# Shaping a minibinder for an Arthrobacter Hpt domain-containing protein

The target was an Hpt domain-containing protein from Arthrobacter.

Target sequence: MSIPSPMSSDGGVSRFLPAAPLGHAGLAADFGVQDLVLVDPAVLKDLEDQLDGRAVAQRFVSDYKDMWEQRFRRLAAAVAVQDWPTAMDAVISLKISSSMVGAQRLAWLAESLEKLIRREDYTTGNALLADIAEHGGQTIRELRFIYLEAAE

Starting binder sequence: GKLFIEVAELVKEKMKERVKDPEFRAEVLKSDESLYLILERLLDEVLEEEGIPPSEVNVKRVVNYLFFLFTDRNKIKILKQ

Backbone model:
């Protein structure tokens, strides 16, 4: 028997959080996500080597940054209307693109949501959206600071 | 560097030929998960055809790179050629 819909009251991020202290921002903090770096610079160095140059890798990372909002909006919209097949596609896209640029925390969050959707735990899955949004913003700022702007 | 890009380009060319078959194209467009599995399959074919041991290429990174390039926008572009 699958869970027919999320336990939260809408398709957006639920205001209900686990009993964890507010100092651990959201559900992801309860699972120790702060121990994951936002961006792993070794992955970015590997990307440079694979793409035959820093300029090409910077363009790839810039494309990731520019696509982030669209990818997240696709995920959030699908969850809001409980379109789980579309949500699955969107979260896989987030996971893979985040992995390519070394966004370890986002990749972990996306993988966690992917697993929750596969096992039909939609309540916990809905709770992760706020964390993905928050850490996504932090990740994009980190990529801009340490990689795209550091090229100056 | 050069091997990674050369293998990726060969997979892209194989995809372009294979999507001329409407049934294959429908499978590619079915879902992003189906696209990912197809890219894994095409990479295996390319490595075998070229005699490149999988250990000489980071297979997962090649597939992830191709999947990233085949976003919704690029998927439409590659399938219309």
């Amino acid at each position: 028997m699958s869970i027919p819909s999320p336990m939260s009251s809408d398709g957006g991020v639920s205001r209900f959080l686990p009993a964890a202290p507010l100092g651990h921002a959201g559900l992801a903090a309860d699972f120790g996500v702060q121990d994951l770096v936002l961006v792993d610079p070794a992955v970015l160095k590997d990307l440079e080597d694979q793409l035959d140059g820093r300029a090409v890798a910077q363009r790839f990372v810039s494309d990731y940054k520019d696509m982030w909002e669209q990818r997240f909006r696709r995920l959030a919209a699908a969850v809001a209307v409980q379109d789980w097949p579309t949500a699955m596609d969107a979260v896989i896209s987030l996971k893979i693109s985040s992995s390519m640029v070394g966004a370890q925390r986002l990749a972990w969050l996306a993988e966690s949501l992917e697993k929750l959707i596969r096992r039909e735990d939609y309540t916990t899955g809905n709770a992760l959206l706020a964390d993905i949004a928050e850490h996504g913003g932090q990740t994009i700022r980190e990529l801009r600071f340490i990689y795209l702007e550091a090229a100056e | 560097g050069k091997l990674f890009i050369e293998v990726a380009e060969l997979v892209k060319e194989k995809m372009k030929e294979r999507v001329k078959d409407p049934e294959f194209r429908a499978e590619v467009l079915k879902s992003d998960e189906s696209l990912y599995l197809i890219l894994e399959r095409l990479l295996d074919e390319v490595l075998e055809e070229e005699g490149i041991p999988p250990s000489e290429v980071n297979v997962k990174r090649v597939v992830n790179y191709l999947f990233f390039l085949f976003t919704d926008r690029n998927k439409i572009k590659i399938l219309k050629q």

All structures and effects described here came from computation, not from experiment.

## The polar edge of helix 4

The first step was T71->E, and the predicted call was no difference. The binder's threonine had no stable partner, while glutamate formed a salt bridge with target R71 and a hydrogen bond to target S93. Binder F67 lost contact with target I92, which may have offset those gains. The starting design remained the reference, the best design so far and the base for the next swap.

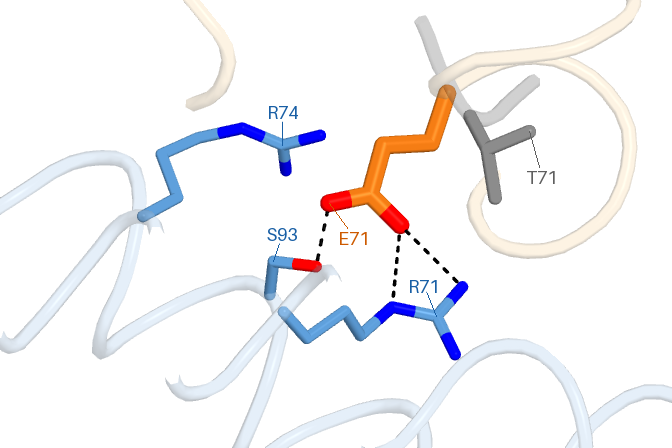
T71->E near target R71, R74 and S93, with the old side chain gray, the new one orange and target residues blue. Here and below, any dashes link polar atoms that lie close in one sampled model; only those that persist from model to model count as bonds in the text.

With D72->K, predicted binding went up. The aspartate had formed a salt bridge with target R74, whereas lysine made no lasting contact, so the contacts did not explain the gain. K72 was carried forward in the new reference.

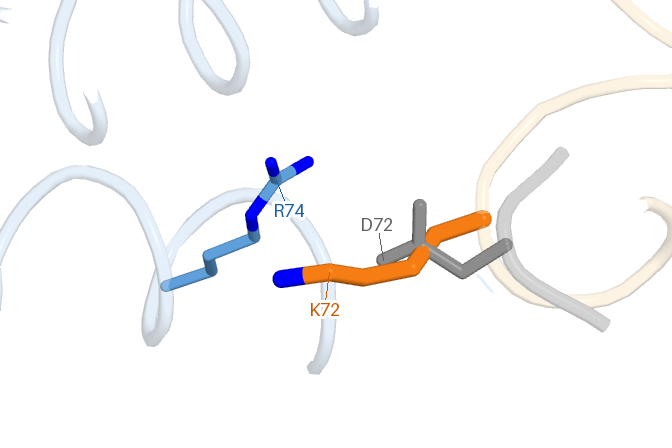
D72->K beside target R74.

## Contacts from helices 1 and 3

In terms of predicted binding, Y36->K was a large step backward. The tyrosine on helix 3 had rested against target I96, and with lysine the binder could not be placed reliably. A flexible, charged side chain was probably a poor substitute for a ring covering a hydrophobic surface. The swap was dropped.

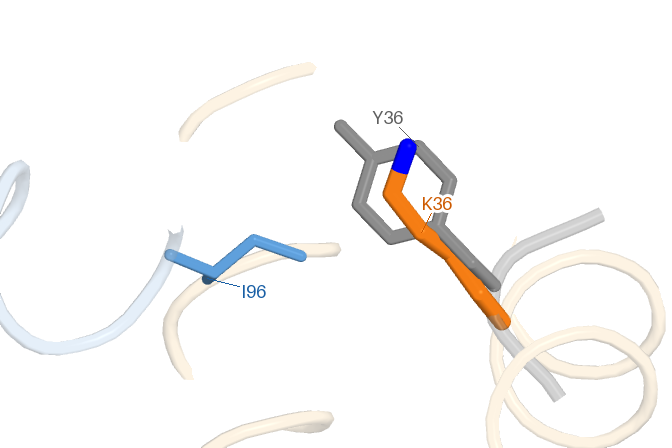
Y36->K beside target I96.

For I5->S, the computed call was worse. Isoleucine on helix 1 had leaned on target L51, while serine only grazed target Q50 and D52. The small polar residue likely gave up useful hydrophobic contact, and I5 stayed.

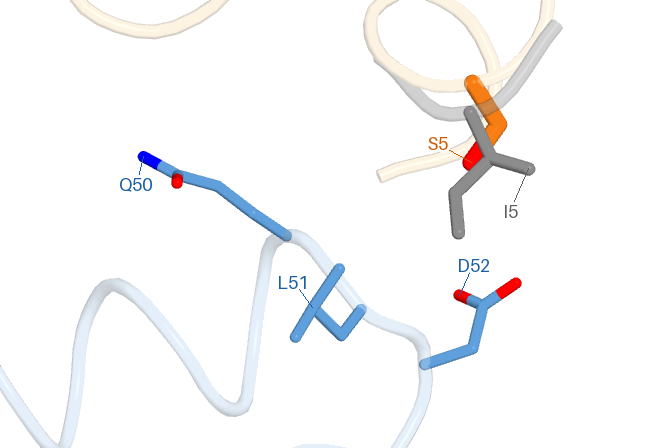
I5->S with target Q50, L51 and D52.

On swapping D32->N, modelled binding rose sharply. The aspartate on helix 3 had a salt bridge with target R74, but also sat against the negatively charged target D89. Asparagine kept the packing and backbone hydrogen bond to D89 and added a hydrogen bond to that residue's backbone. Relief from charge repulsion, along with the new bond, plausibly outweighed losing both the salt bridge and binder F68's contact with target R71. N32 joined the reference.

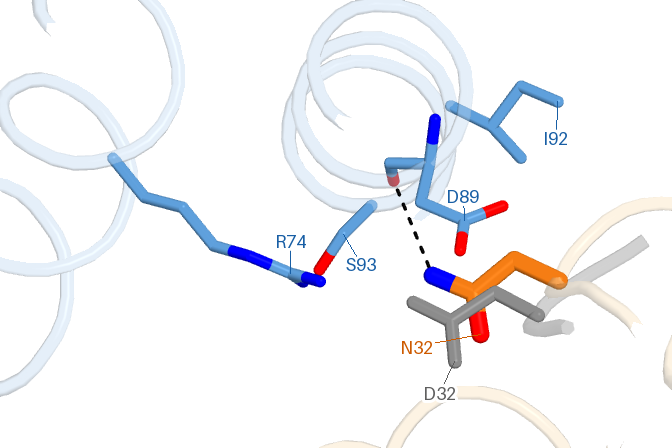
D32->N among target R74, D89, I92 and S93.

## The aromatic face of helix 4 and its helix 1 flank

The combination of I5->T, F67->A and F68->M was a major predicted setback. In the reference, binder I5 met target L51, binder F67 covered target I92, S93 and I96, and binder F68 lay against target F60, Y64 and S97. The variant had no trustworthy bound arrangement and was discarded. Stripping the ring from position 67 was a plausible cause, but this step could not separate the swaps.

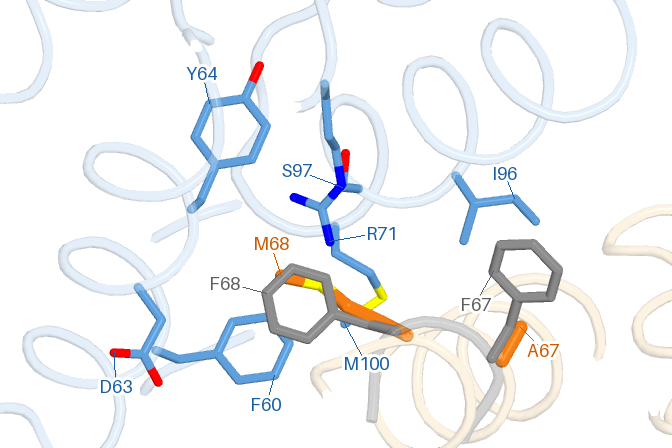
F68->M and F67->A with target residues including F60, Y64, I96 and S97.

The predicted call on I5->H was worse. Histidine kept isoleucine's contact with target L51, and also pressed against target Q50 and hydrogen-bonded to its backbone. Elsewhere, however, binder F68 lost touch with target Y64. Taken with serine, this suggested that polar side chains suited position 5 poorly, even when they found a partner. The reference held.

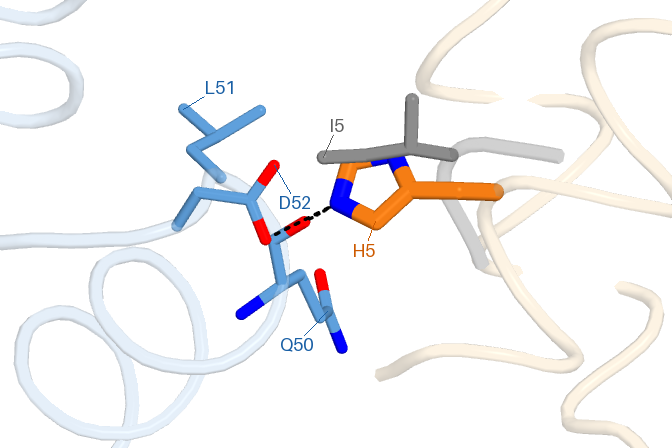
I5->H with target Q50, L51 and D52.

With F4->H, expected binding fell steeply. Phenylalanine on helix 1 had lain against target Q50, but histidine found no stable contact. Binder R61 also stopped packing against Q50, and binder F68 parted from target Y64. The larger, less polar ring may have helped seat this whole flank, and F4 was retained.

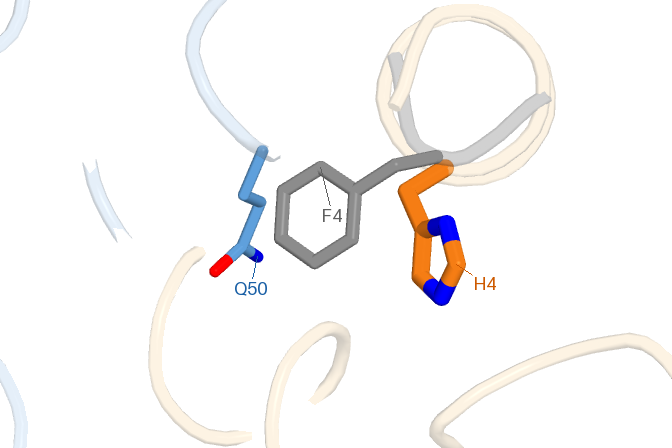
F4->H beside target Q50.

## The patch around target I96 and M100

In terms of modelled binding, N64->V fell far behind the reference. On helix 4, valine touched target I96 and M100 just as asparagine had. Binder R61 gained a hydrogen bond to the backbone of target M100, while binder F67 lost target I92. These modest shifts did not account for so large a drop. Valine was not kept.

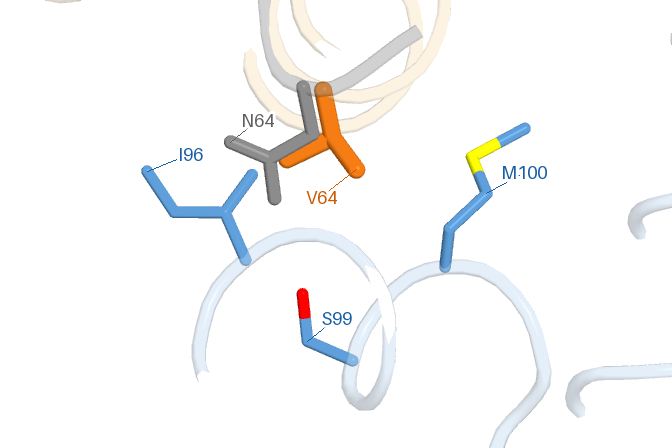
N64->V with target I96, S99 and M100.

For N64->Y, F68->M and T71->E together, the computed call was better. The binder's new tyrosine kept target I96 and M100 and reached S99 as well. Methionine retained target F60 and S97, exchanging target Y64 for I96 and M100. Glutamate hydrogen-bonded to target S93, which threonine had only brushed. Binder R61 also gained packing and a hydrogen bond at target M100, while binder Y65 lost its contact there.

Fuller coverage of this hydrophobic patch may have driven the gain, though no single swap could be credited, and T71->E alone had been neutral in the starting design. All three entered the reference.

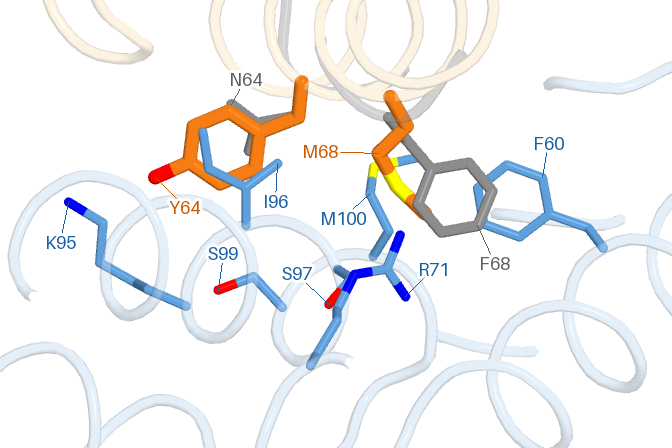
F68->M and N64->Y with target residues including F60, I96, S97, S99 and M100.

## The loop leading into helix 4

After E56->P, predicted binding dropped heavily. The binder's glutamate had no persistent target contact, yet the proline variant could not be positioned with confidence. Lost contacts offered no explanation, although proline restricts the backbone and might have distorted the loop. E56 stayed.

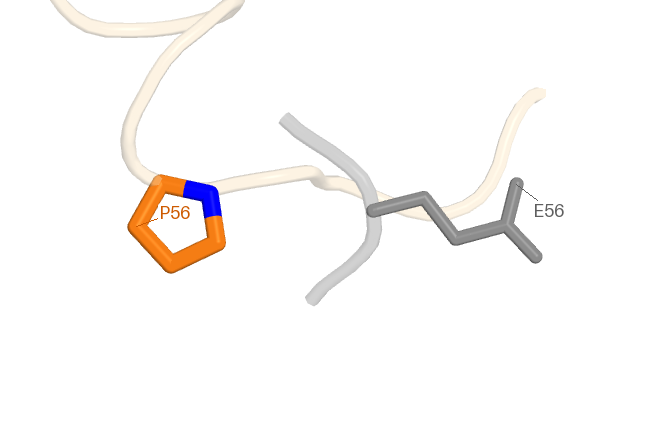
E56->P, with the variant laid onto the earlier design's pose and no target residue near enough to draw.

N58->A was a large step backward in computed binding. The asparagine had only skimmed target Q50, but with alanine the binder's placement became uncertain. Asparagine can stabilize turns and the starts of helices, so its role here may have been structural. The reference was unchanged.

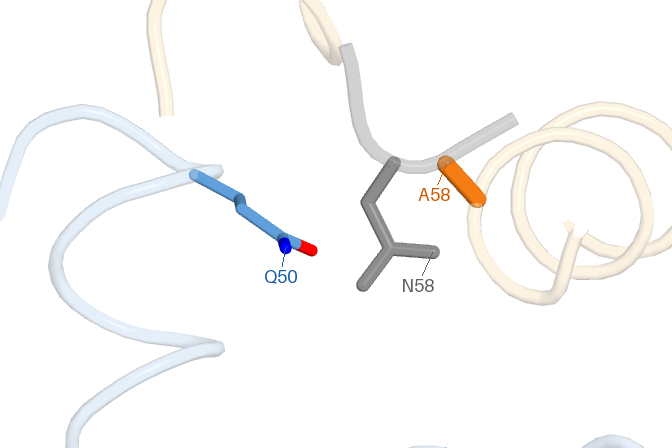
N58->A near target Q50.

## Around target Q50 and L51

For I5->V, the predicted call was no difference. In this reference, isoleucine made only glancing contact with target Q50 and L51, and valine just grazed Q50. A smaller hydrophobic residue seemed adequate at so lightly engaged a position, but it offered no gain and I5 remained.

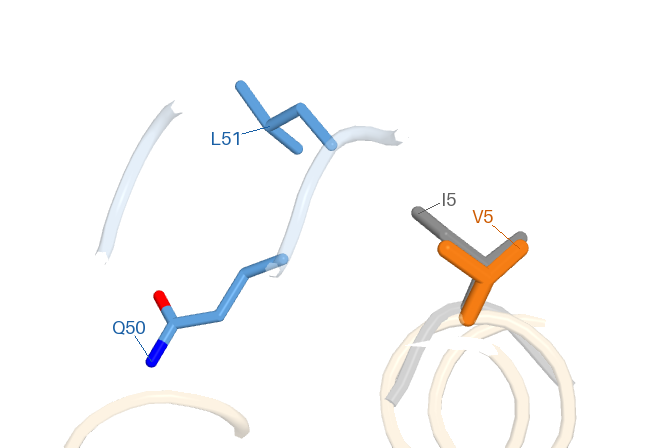
I5->V with target Q50 and L51.

With R61->Q, modelled binding went down. The arginine on helix 4 had lain across target Q50 and M100, hydrogen-bonding to the former and to the backbone of the latter. Glutamine kept only the packing against Q50, probably because it was too short to span both sites. R61 was retained.

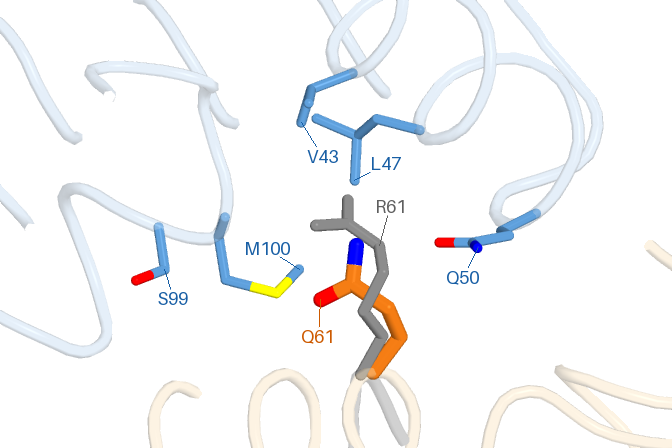
R61->Q with target V43, L47, Q50, S99 and M100.

## Along the length of helix 4

Together, R61->K, F67->L and K75->R were a severe loss in predicted binding. Lysine at 61 gave up arginine's hydrogen bonds and merely brushed target D46 and M100. Leucine at 67 held target I96 but lost I92 and S93, and position 75 had no stable contact before or after. The binder also shifted, breaking its E33 salt bridge to target R118 and its Y64 contact with target S99. Shorter reach at 61 and 67 may have contributed, but neither swap was tested alone. None of the three was kept.

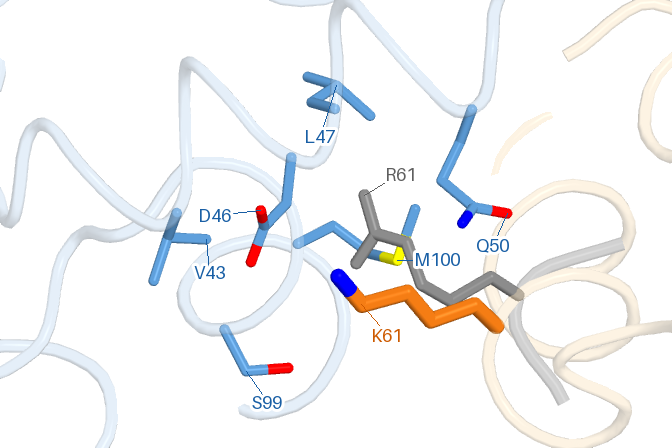
R61->K with target residues including D46, Q50 and M100.

The computed call on Y65->F was no difference. Both rings nestled against target L51 and F60, suggesting that the tyrosine's hydroxyl added little. The reference kept Y65.

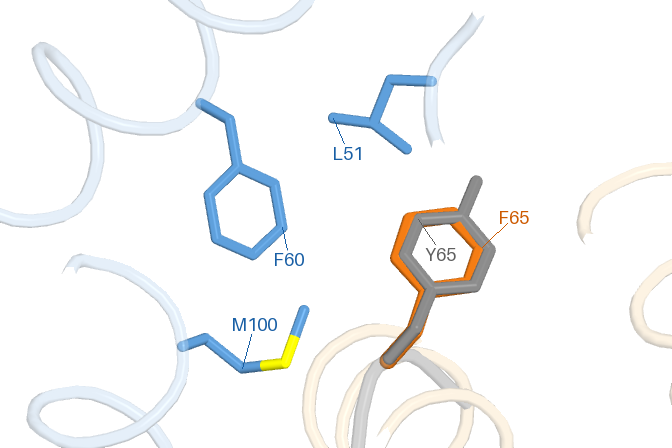
Y65->F with target L51, F60 and M100.

With F67->Y, expected binding fell a long way. Tyrosine preserved the contacts with target I92, S93 and I96, and both it and binder N32 gained hydrogen bonds to S93. The contacts did not explain the loss, though taking a hydroxyl out of water can cost more than new bonds repay. F67 stayed.

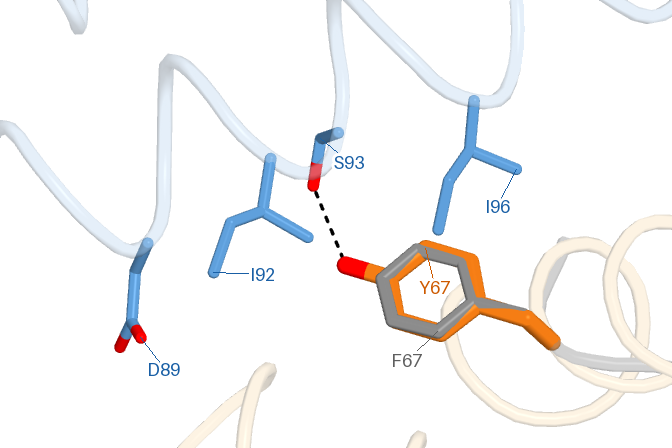
F67->Y among target D89, I92, S93 and I96.

## The whole interface

The best design carried D32->N, N64->Y, F68->M, T71->E and D72->K. It was predicted to bind far better than the start, with a confidently modelled interface.

Final binder sequence: GKLFIEVAELVKEKMKERVKDPEFRAEVLKSNESLYLILERLLDEVLEEEGIPPSEVNVKRVVYYLFMLFEKRNKIKILKQ

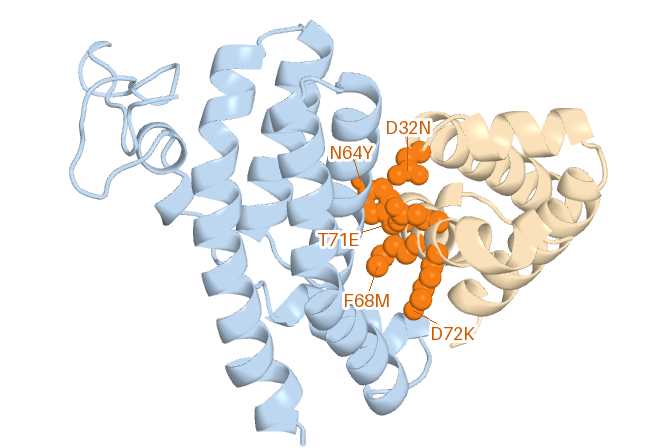
The whole final complex, with the target pale blue, the binder pale orange and side chains that differ from the start as orange spheres.

The predictions favored a largely hydrophobic face on helix 4, covering target L51, F60, I92, I96 and M100. On the binder, that meant phenylalanine at 67, either tyrosine or phenylalanine at 65, and Y64, M68 and E71 as a set. The binder's F4 and Y36 rings flanked this face against target Q50 and I96, respectively, and isoleucine or valine suited position 5.

Among the binder's polar positions, the predictions preferred arginine at 61 to span target Q50 and M100, neutral asparagine at 32 beside target D89, and lysine over aspartate at 72. Binder E33 paired with target R118, although it was never varied.

The models argued against polar replacements at binder positions 4 and 5, lysine at 36, valine at 64, an added hydroxyl at 67, and proline at 56 or alanine at 58 in the loop. They also gave little reason to chase polar bonds for their own sake: both swaps that removed a salt bridge to target R74 improved predicted binding, while several that added hydrogen bonds weakened it.